The target is a DNA-binding transcriptional regulator of the ArsR family, from Lewinellaceae. Its site consists mainly of one helix face, flanked by strand and loop residues.

Target sequence: MLPNDQNHPPDPDDRRLNIDSEQLRRAVSLLRALNHDLRRDIIELLKSEGKITVTDIFVSLRIEQSVASQHLAILRKAEIVISERDGKYIFYSLDREKLEKIVDFIANLQN

Starting minibinder, 94 residues: DDEAELFELMDEFWEAVLDEDFEEAKRLLRRYYSRLKELGVDVEGEIRSFSRDARNYFRDTYGPEIVEDFEERFGSNDPEVIVEALAELLRRLR

Predicted complex (target, then binder):
Amino acid sequence: MLPNDQNHPPDPDDRRLNIDSEQLRRAVSLLRALNHDLRRDIIELLKSEGKITVTDIFVSLRIEQSVASQHLAILRKAEIVISERDGKYIFYSLDREKLEKIVDFIANLQN
Amino acid sequence: DDEAELFELMDEFWEAVLDEDFEEAKRLLRRYYSRLKELGVDVEGEIRSFSRDARNYFRDTYGPEIVEDFEERFGSNDPEVIVEALAELLRRLR
């Protein structure tokens, strides 16, 4: 890894050998958000169904709207899901790009 | 439309709680309750479900002592009593 650009301090790739404390805090936040059976169920549902409405989520999982609201907010704060309003419908989907980056970061720590 | 608005209010409430902005959380709680009453949908059922989830979150995050003073009010048949108990709990978190 050869850091040769004009930006200082270095970007995250420049610090690959040094554990970035900000990235580590993000990874901990992600893992904490995933540490709940219902939140994992939501993720699996979005993984299999793609982009679906919030109503589809709480009906499919047989939970109350207020329960879904809580866990979706936690997942969105952790940047695991994206919400999108289209008229009277609110859609949720996985933030696949950000998830892939965090998963790659964690995998590199485990090596 | 009305369902989406109620969901968005509850979603904003939880974002405020997660940001530990308890003044904003109180404002959103009262606005959510006001909208529930205006719409006339199962206000008691919605407030009971919501308060159960909120109670569990605050107990798990801040310890059982924060919720113990409010347990009897969380069991009330009157949604106003439940909402005011939650508002007081949020006030104590500051």

All structures and binding effects described here come from prediction, not from laboratory measurement.

At the start, the binder's first helix lies along the target helix spanning Gln65 to Lys77 and reaches the target's strand residues Arg85 and Ile90. The binder's third helix meets target Glu64 and Val67. Each design is built from, and compared with, the parent sequence, meaning the best one so far.

For E8K with F50L, the predicted change in binding is a large decrease. In the parent, first-helix Glu8 forms a salt bridge with target Arg85, while third-helix Phe50 only grazes target Ser66. The variant cannot be placed reliably. Lysine may repel the arginine, although the two swaps cannot be judged separately.

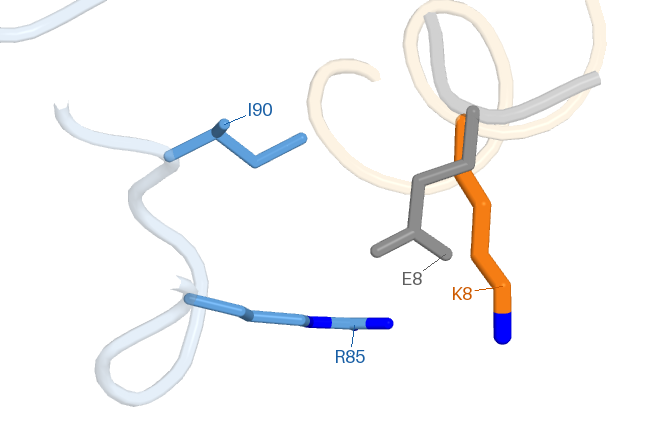
E8K beside target Arg85 and Ile90, with the old side chain gray, the new one orange and target residues blue. Dashes in these pictures mark polar contacts in a single prediction; the text goes by what most predictions agree on, which may be fewer bonds.

In the F7M, W14S variant, the modelled association is much weaker than in the parent sequence. On the binder's first helix, Phe7 rests against target Val54, Gln65, Ser69 and Ile90, and Trp14 against target Ser69 and Gln70. No dependable complex emerges, plausibly because both broad, rigid rings are gone.

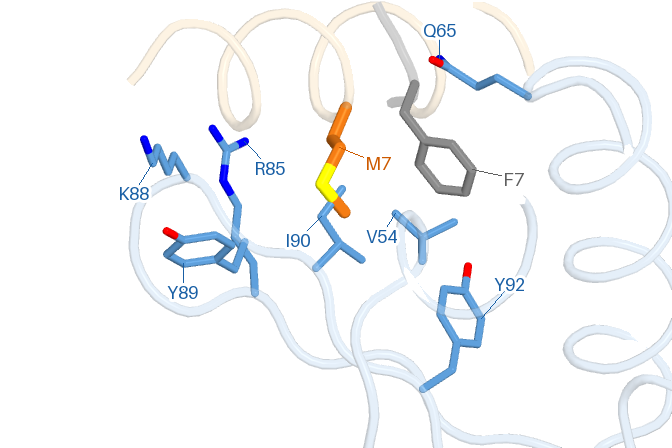
F7M overlaid on the parent's pose, near target Val54, Gln65 and Ile90.

The binder bearing M10N and D53F is predicted to engage the target far less tightly. Binder Met10 had lain against target Ser66 and Ser69, and third-helix Asp53 against target Val67. The new arrangement is uncertain, but phenylalanine may be too bulky for the space aspartate occupied.

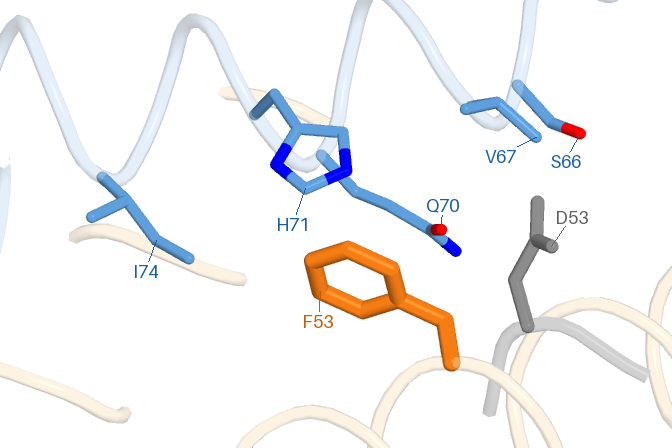
D53F with target Ser66, Val67 and Gln70.

For E8R, D11E and F50I, computed binding is much lower, and no trustworthy pose remains. Besides altering the marginal binder residue Phe50, these swaps reverse the charge facing target Arg85 and lengthen the acid paired with target Arg76. Salt bridges depend on both charge and distance, so either pairing could be disrupted.

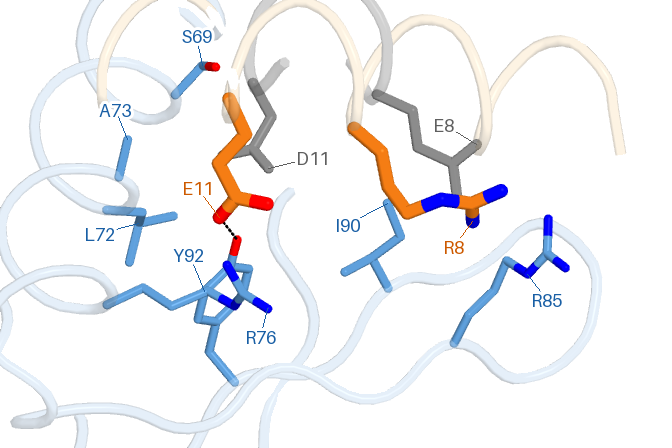
D11E and E8R with target Arg76, Arg85 and Ile90.

The predicted interaction with the W14Y, E15W, D19W variant suffers badly. Binder Glu15 and Asp19 had formed salt bridges with target Arg76 and Lys77, respectively, which tryptophan cannot do. Those losses, together with a smaller ring facing target Ser69 and Gln70, may explain why the binder finds no clear placement.

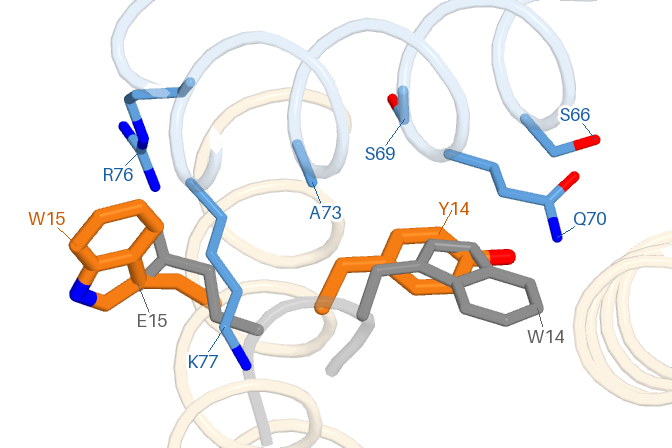
W14Y and E15W near target Ser69, Gln70 and Arg76.

E3P with M10E brings a large drop in predicted binding. Binder Glu3 had only brushed target Thr55, Phe58 and Gln65, while Met10 leaned on target Ser66 and Ser69. Proline can distort a helix, but with the new contacts unresolved, neither swap can be singled out.

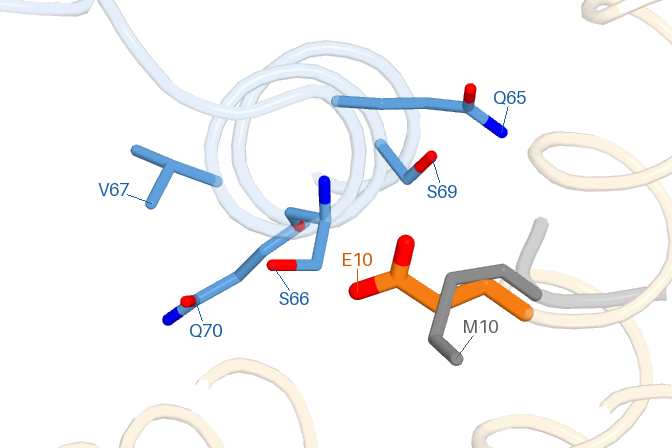
M10E superimposed on the parent's pose, near target Gln65, Ser66 and Ser69.

In the F7A, L18F, D19R variant, modelled binding is far weaker, with no settled pose. Alanine removes the ring that reached target Val54 and Ile90, phenylalanine enlarges the side chain against target Ala73 and Ile74, and arginine puts a like charge opposite target Lys77. Any of these could contribute.

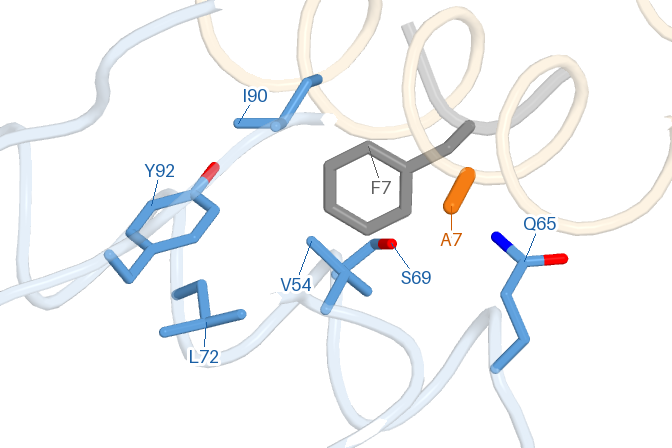
F7A among target Val54, Gln65, Ser69 and Ile90.

The binder bearing D1Q, S49Y and F50L is expected to hold the target less tightly than its parent. Binder Asp1 and Phe50 had made only glancing contact, whereas third-helix Ser49 sat against target Glu64. Tyrosine may crowd that spot, though the variant's placement is too uncertain to tell.

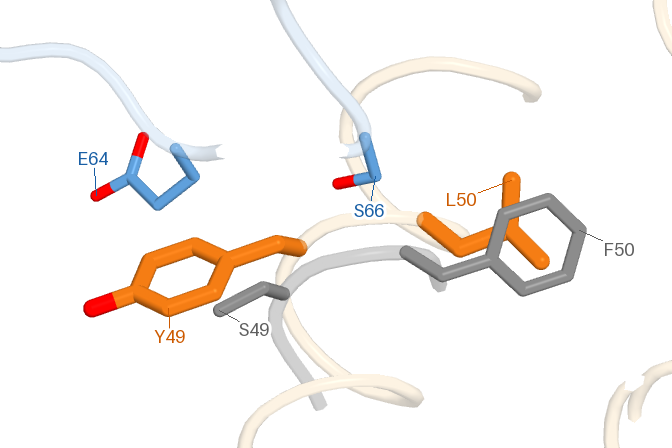
S49Y and F50L beside target Glu64 and Ser66.

For L6H, L18V and D19E, predicted binding is lower, and the complex is poorly defined. Binder Leu6 had scarcely reached target Gln65. The other swaps preserve chemistry but change length, so valine might fall short of target Ala73 and Ile74, or glutamate might pair less well with target Lys77.

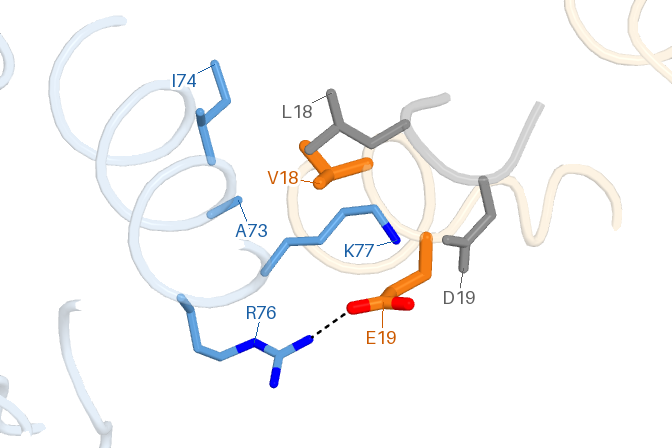
L18V and D19E with target Ala73, Ile74 and Lys77.

The computed interaction with the S49G, Y57F variant suffers greatly. Each swap removes a hydroxyl from the binder's third helix, one beside target Glu64 and one just within reach of target Gln70. Glycine may also loosen the helix, but there is no reliable pose to support either explanation.

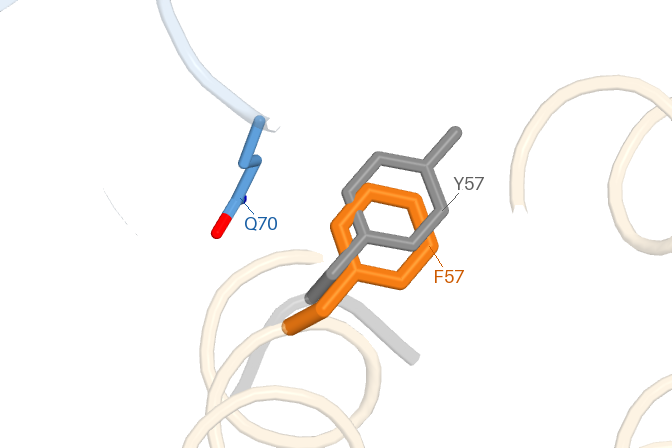
Y57F laid over the parent's pose, beside target Gln70.

The predicted effect of L6A, E8G and Y57F is a steep fall in binding. Binder Leu6 and Tyr57 were peripheral, while Glu8 supplied the salt bridge to target Arg85. Glycine gives up that charge and tends to destabilize helices, which may be why no convincing complex forms.

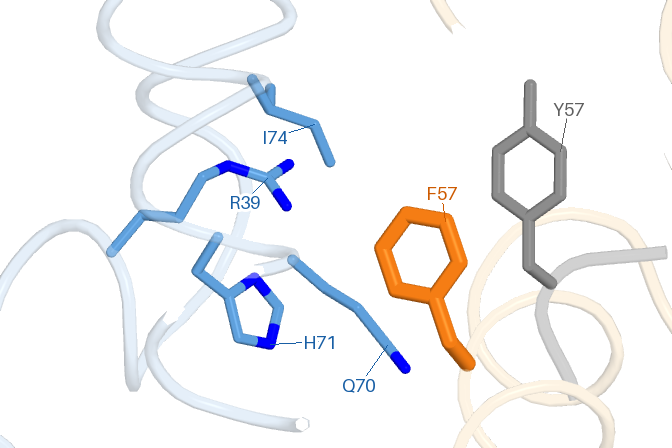
Y57F near target Arg39, Gln70, His71 and Ile74.

In the E8V, D19E, S49E variant, the modelled association is weaker than in the parent sequence, and its geometry is unclear. Valine cannot keep the salt bridge to target Arg85, and the acid facing target Lys77 grows longer. The binder's new Glu49 could also repel target Glu64.

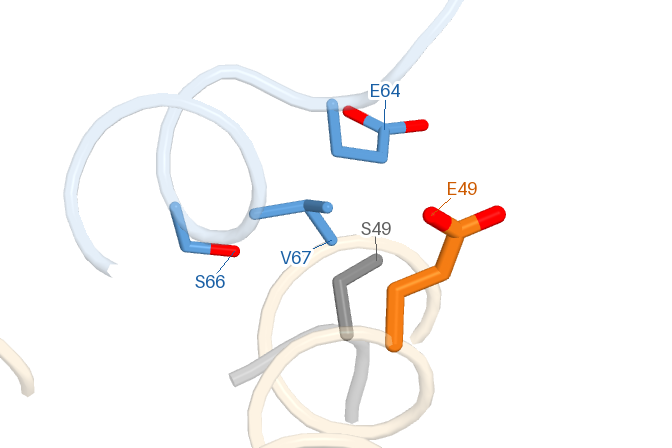
S49E with target Glu64, Ser66 and Val67.

The binder bearing L28I and R52W is predicted to engage the target far more tightly. Neither position 28, in its second helix, nor 52, in its third, touches the target consistently before or after. Elsewhere, binder Ala4 gains contact with target Ile90, and binder Met10 loses contact with target Ser69. These shifts do not explain so large a gain, which may arise within the binder's own fold. Both swaps pass into the new parent sequence.

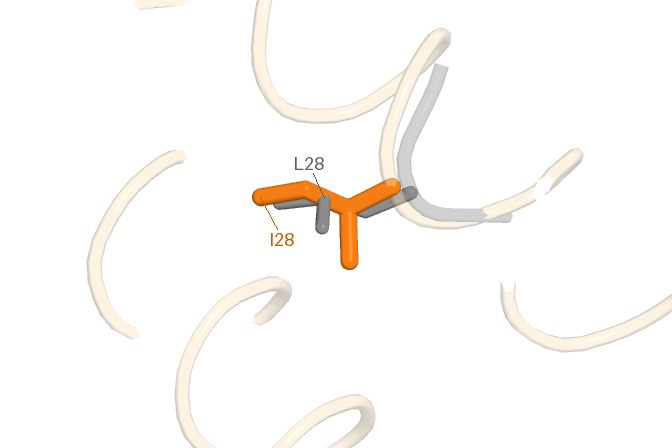
L28I, with no target residue close enough to draw.

For M10H, S49R and D53F, computed binding is much lower. In the updated parent, Met10 meets target Gln65 and Ser66, Ser49 hydrogen-bonds to target Glu64 and Ser66, and Asp53 hydrogen-bonds to target Ser66 and the Val67 backbone. The variant has no credible placement, suggesting that bulky replacements disturb this close polar network.

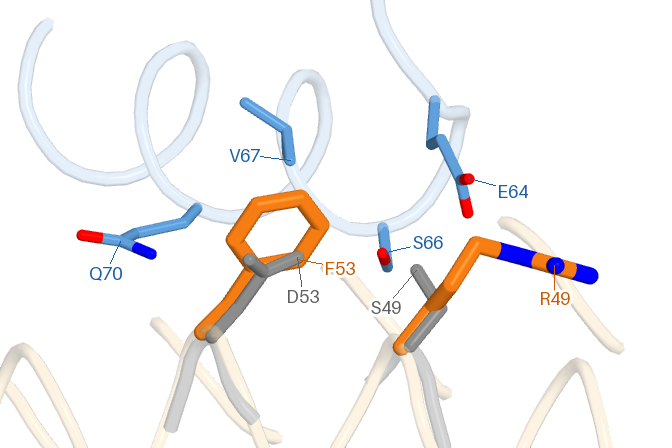
D53F and S49R overlaid on the parent's pose, near target Glu64, Ser66 and Val67.

The predicted interaction with the M10E, D11V, D53T variant benefits. Binder Glu10 now hydrogen-bonds to target Gln65 and Ser69, while Val11 trades the salt bridge with target Arg76 for packing against Ser69 and Ala73. Binder Thr53 lets go of target Val67 but keeps a hydrogen bond to Ser66 and touches Gln70. Binder Glu8 also switches from target Arg85 to Arg76, and binder Phe7 reaches target Leu72. The switch may offset the lost aspartate at binder position 11. Since M10E fared poorly alongside E3P, context appears to matter, and no swap earns sole credit. All three are carried forward.

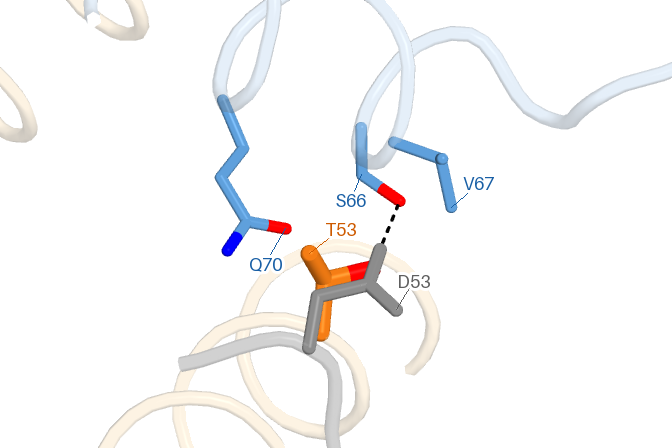
D53T beside target Ser66, Val67 and Gln70.

D1Y, F7Y and S49L produce a large decrease in predicted binding. Binder Tyr1 loses aspartate's bonds to target Arg85. Binder Tyr7 still meets target Val54 and Gln65 but no longer Ser69, Leu72 or Ile90, perhaps because its hydroxyl suits this largely nonpolar patch poorly. Binder Leu49 touches target Glu64 and Ser66 without serine's hydrogen bonds. New contacts from binder Asp2 and Ala4 apparently do not compensate.

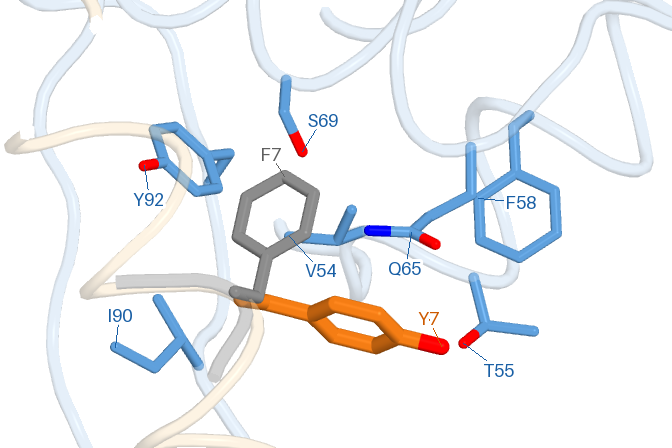
F7Y among target Val54, Gln65, Ser69 and Ile90.

In the F7I, W14R, E15D variant, modelled binding is much weaker, with no dependable pose. The parent's Trp14 hydrogen-bonds to target Ser69 and covers Gln70 and Ala73. This design removes that ring and the ring of binder Phe7, and shortens an acid paired with target Arg76. Lost aromatic packing is again a plausible cause.

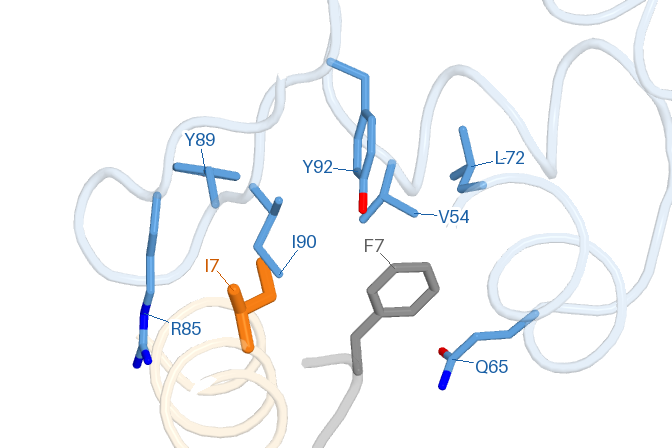
F7I superimposed on the parent's pose, near target Val54, Leu72 and Ile90.

The binder bearing W14V, L18Y and E46Y is expected to grip the target far less tightly. Its Val14 retains contact with target Gln70 and Ala73 but loses Ser69, and its Tyr18 retains target Ile74 but loses Lys77. Binder position 46, previously skimming target Gln65, makes no lasting contact. Binder Ser49 and Thr53 also lose hydrogen bonding to target Ser66, suggesting that the disturbance spreads across the interface.

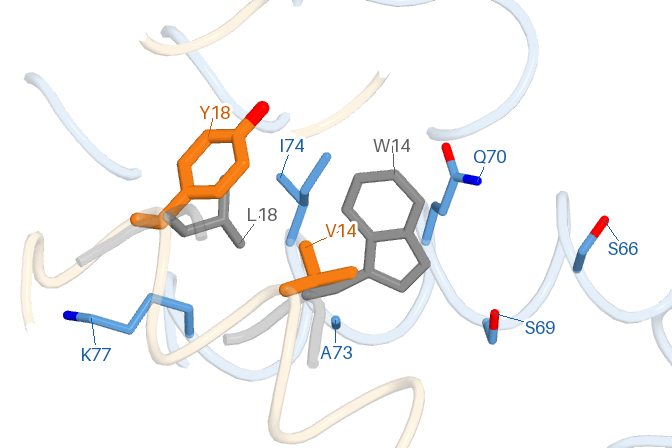
W14V and L18Y with target Ser69, Gln70, Ala73, Ile74 and Lys77.

For D1T with F50Y, predicted binding is lower. Binder Asp1 had held target Arg85 through a salt bridge and a backbone hydrogen bond, whereas threonine has no stable partner. Binder position 50 just grazes target Ser66 either way, so the lost acid is the likelier cause, though it is not tested alone.

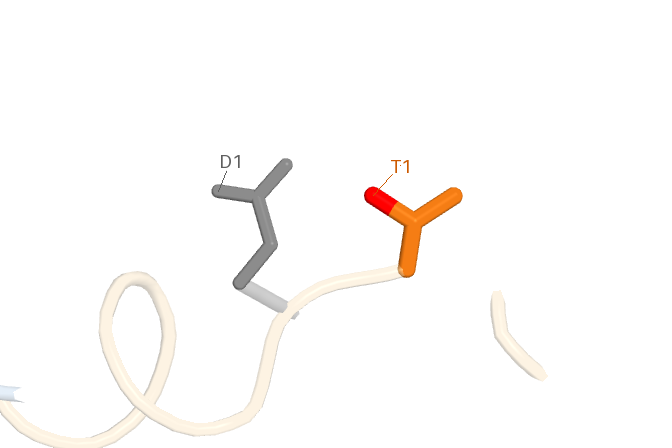
D1T with the old binder laid onto the new pose and no target residue near enough to draw.

The best design overall carries M10E, D11V, L28I, R52W and D53T. It is predicted to bind far better than the start, with a confidently modelled interface.

Final sequence: DDEAELFELEVEFWEAVLDEDFEEAKRILRRYYSRLKELGVDVEGEIRSFSWTARNYFRDTYGPEIVEDFEERFGSNDPEVIVEALAELLRRLR

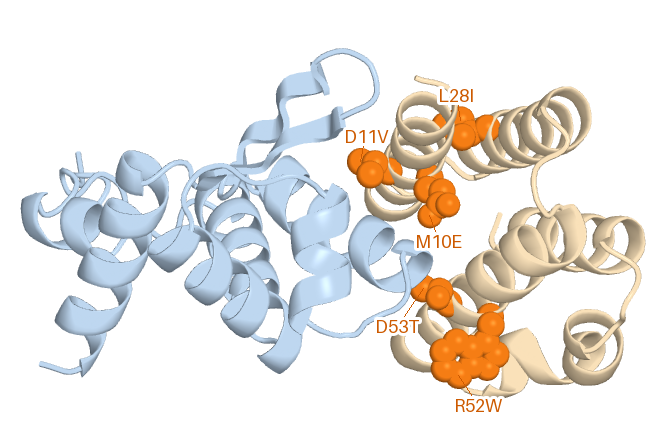
The whole final complex, with the target pale blue, the binder pale orange and side chains that differ from the start as orange spheres.

The predictions favor a binder whose first helix lays a nonpolar ridge across the site. Binder Phe7 sits against target Val54, Leu72 and Ile90, and binder Trp14 over target Ser69, Gln70 and Ala73, supported by the smaller Ala4, Val11 and Leu18. Along the ridge, binder acids meet the target's basic edge: Asp1 pairs with Arg85, Glu8 and Glu15 with Arg76, and Asp19 with Lys77. The target's polar Gln65, Ser66 and Ser69 suit hydrogen-bonding partners, supplied by binder Glu10 and the compact Ser49 and Thr53. Binder Ile28 and Trp52 are favored as a pair despite lacking steady target contact.

The predictions disfavor replacing the binder's rings at 7 and 14, putting positive charge at 8 or 19, adding bulk at 18, 49 or 53, and introducing glycine or proline into the contacting helices. Because every design combines swaps, each of these position-specific lessons remains an inference.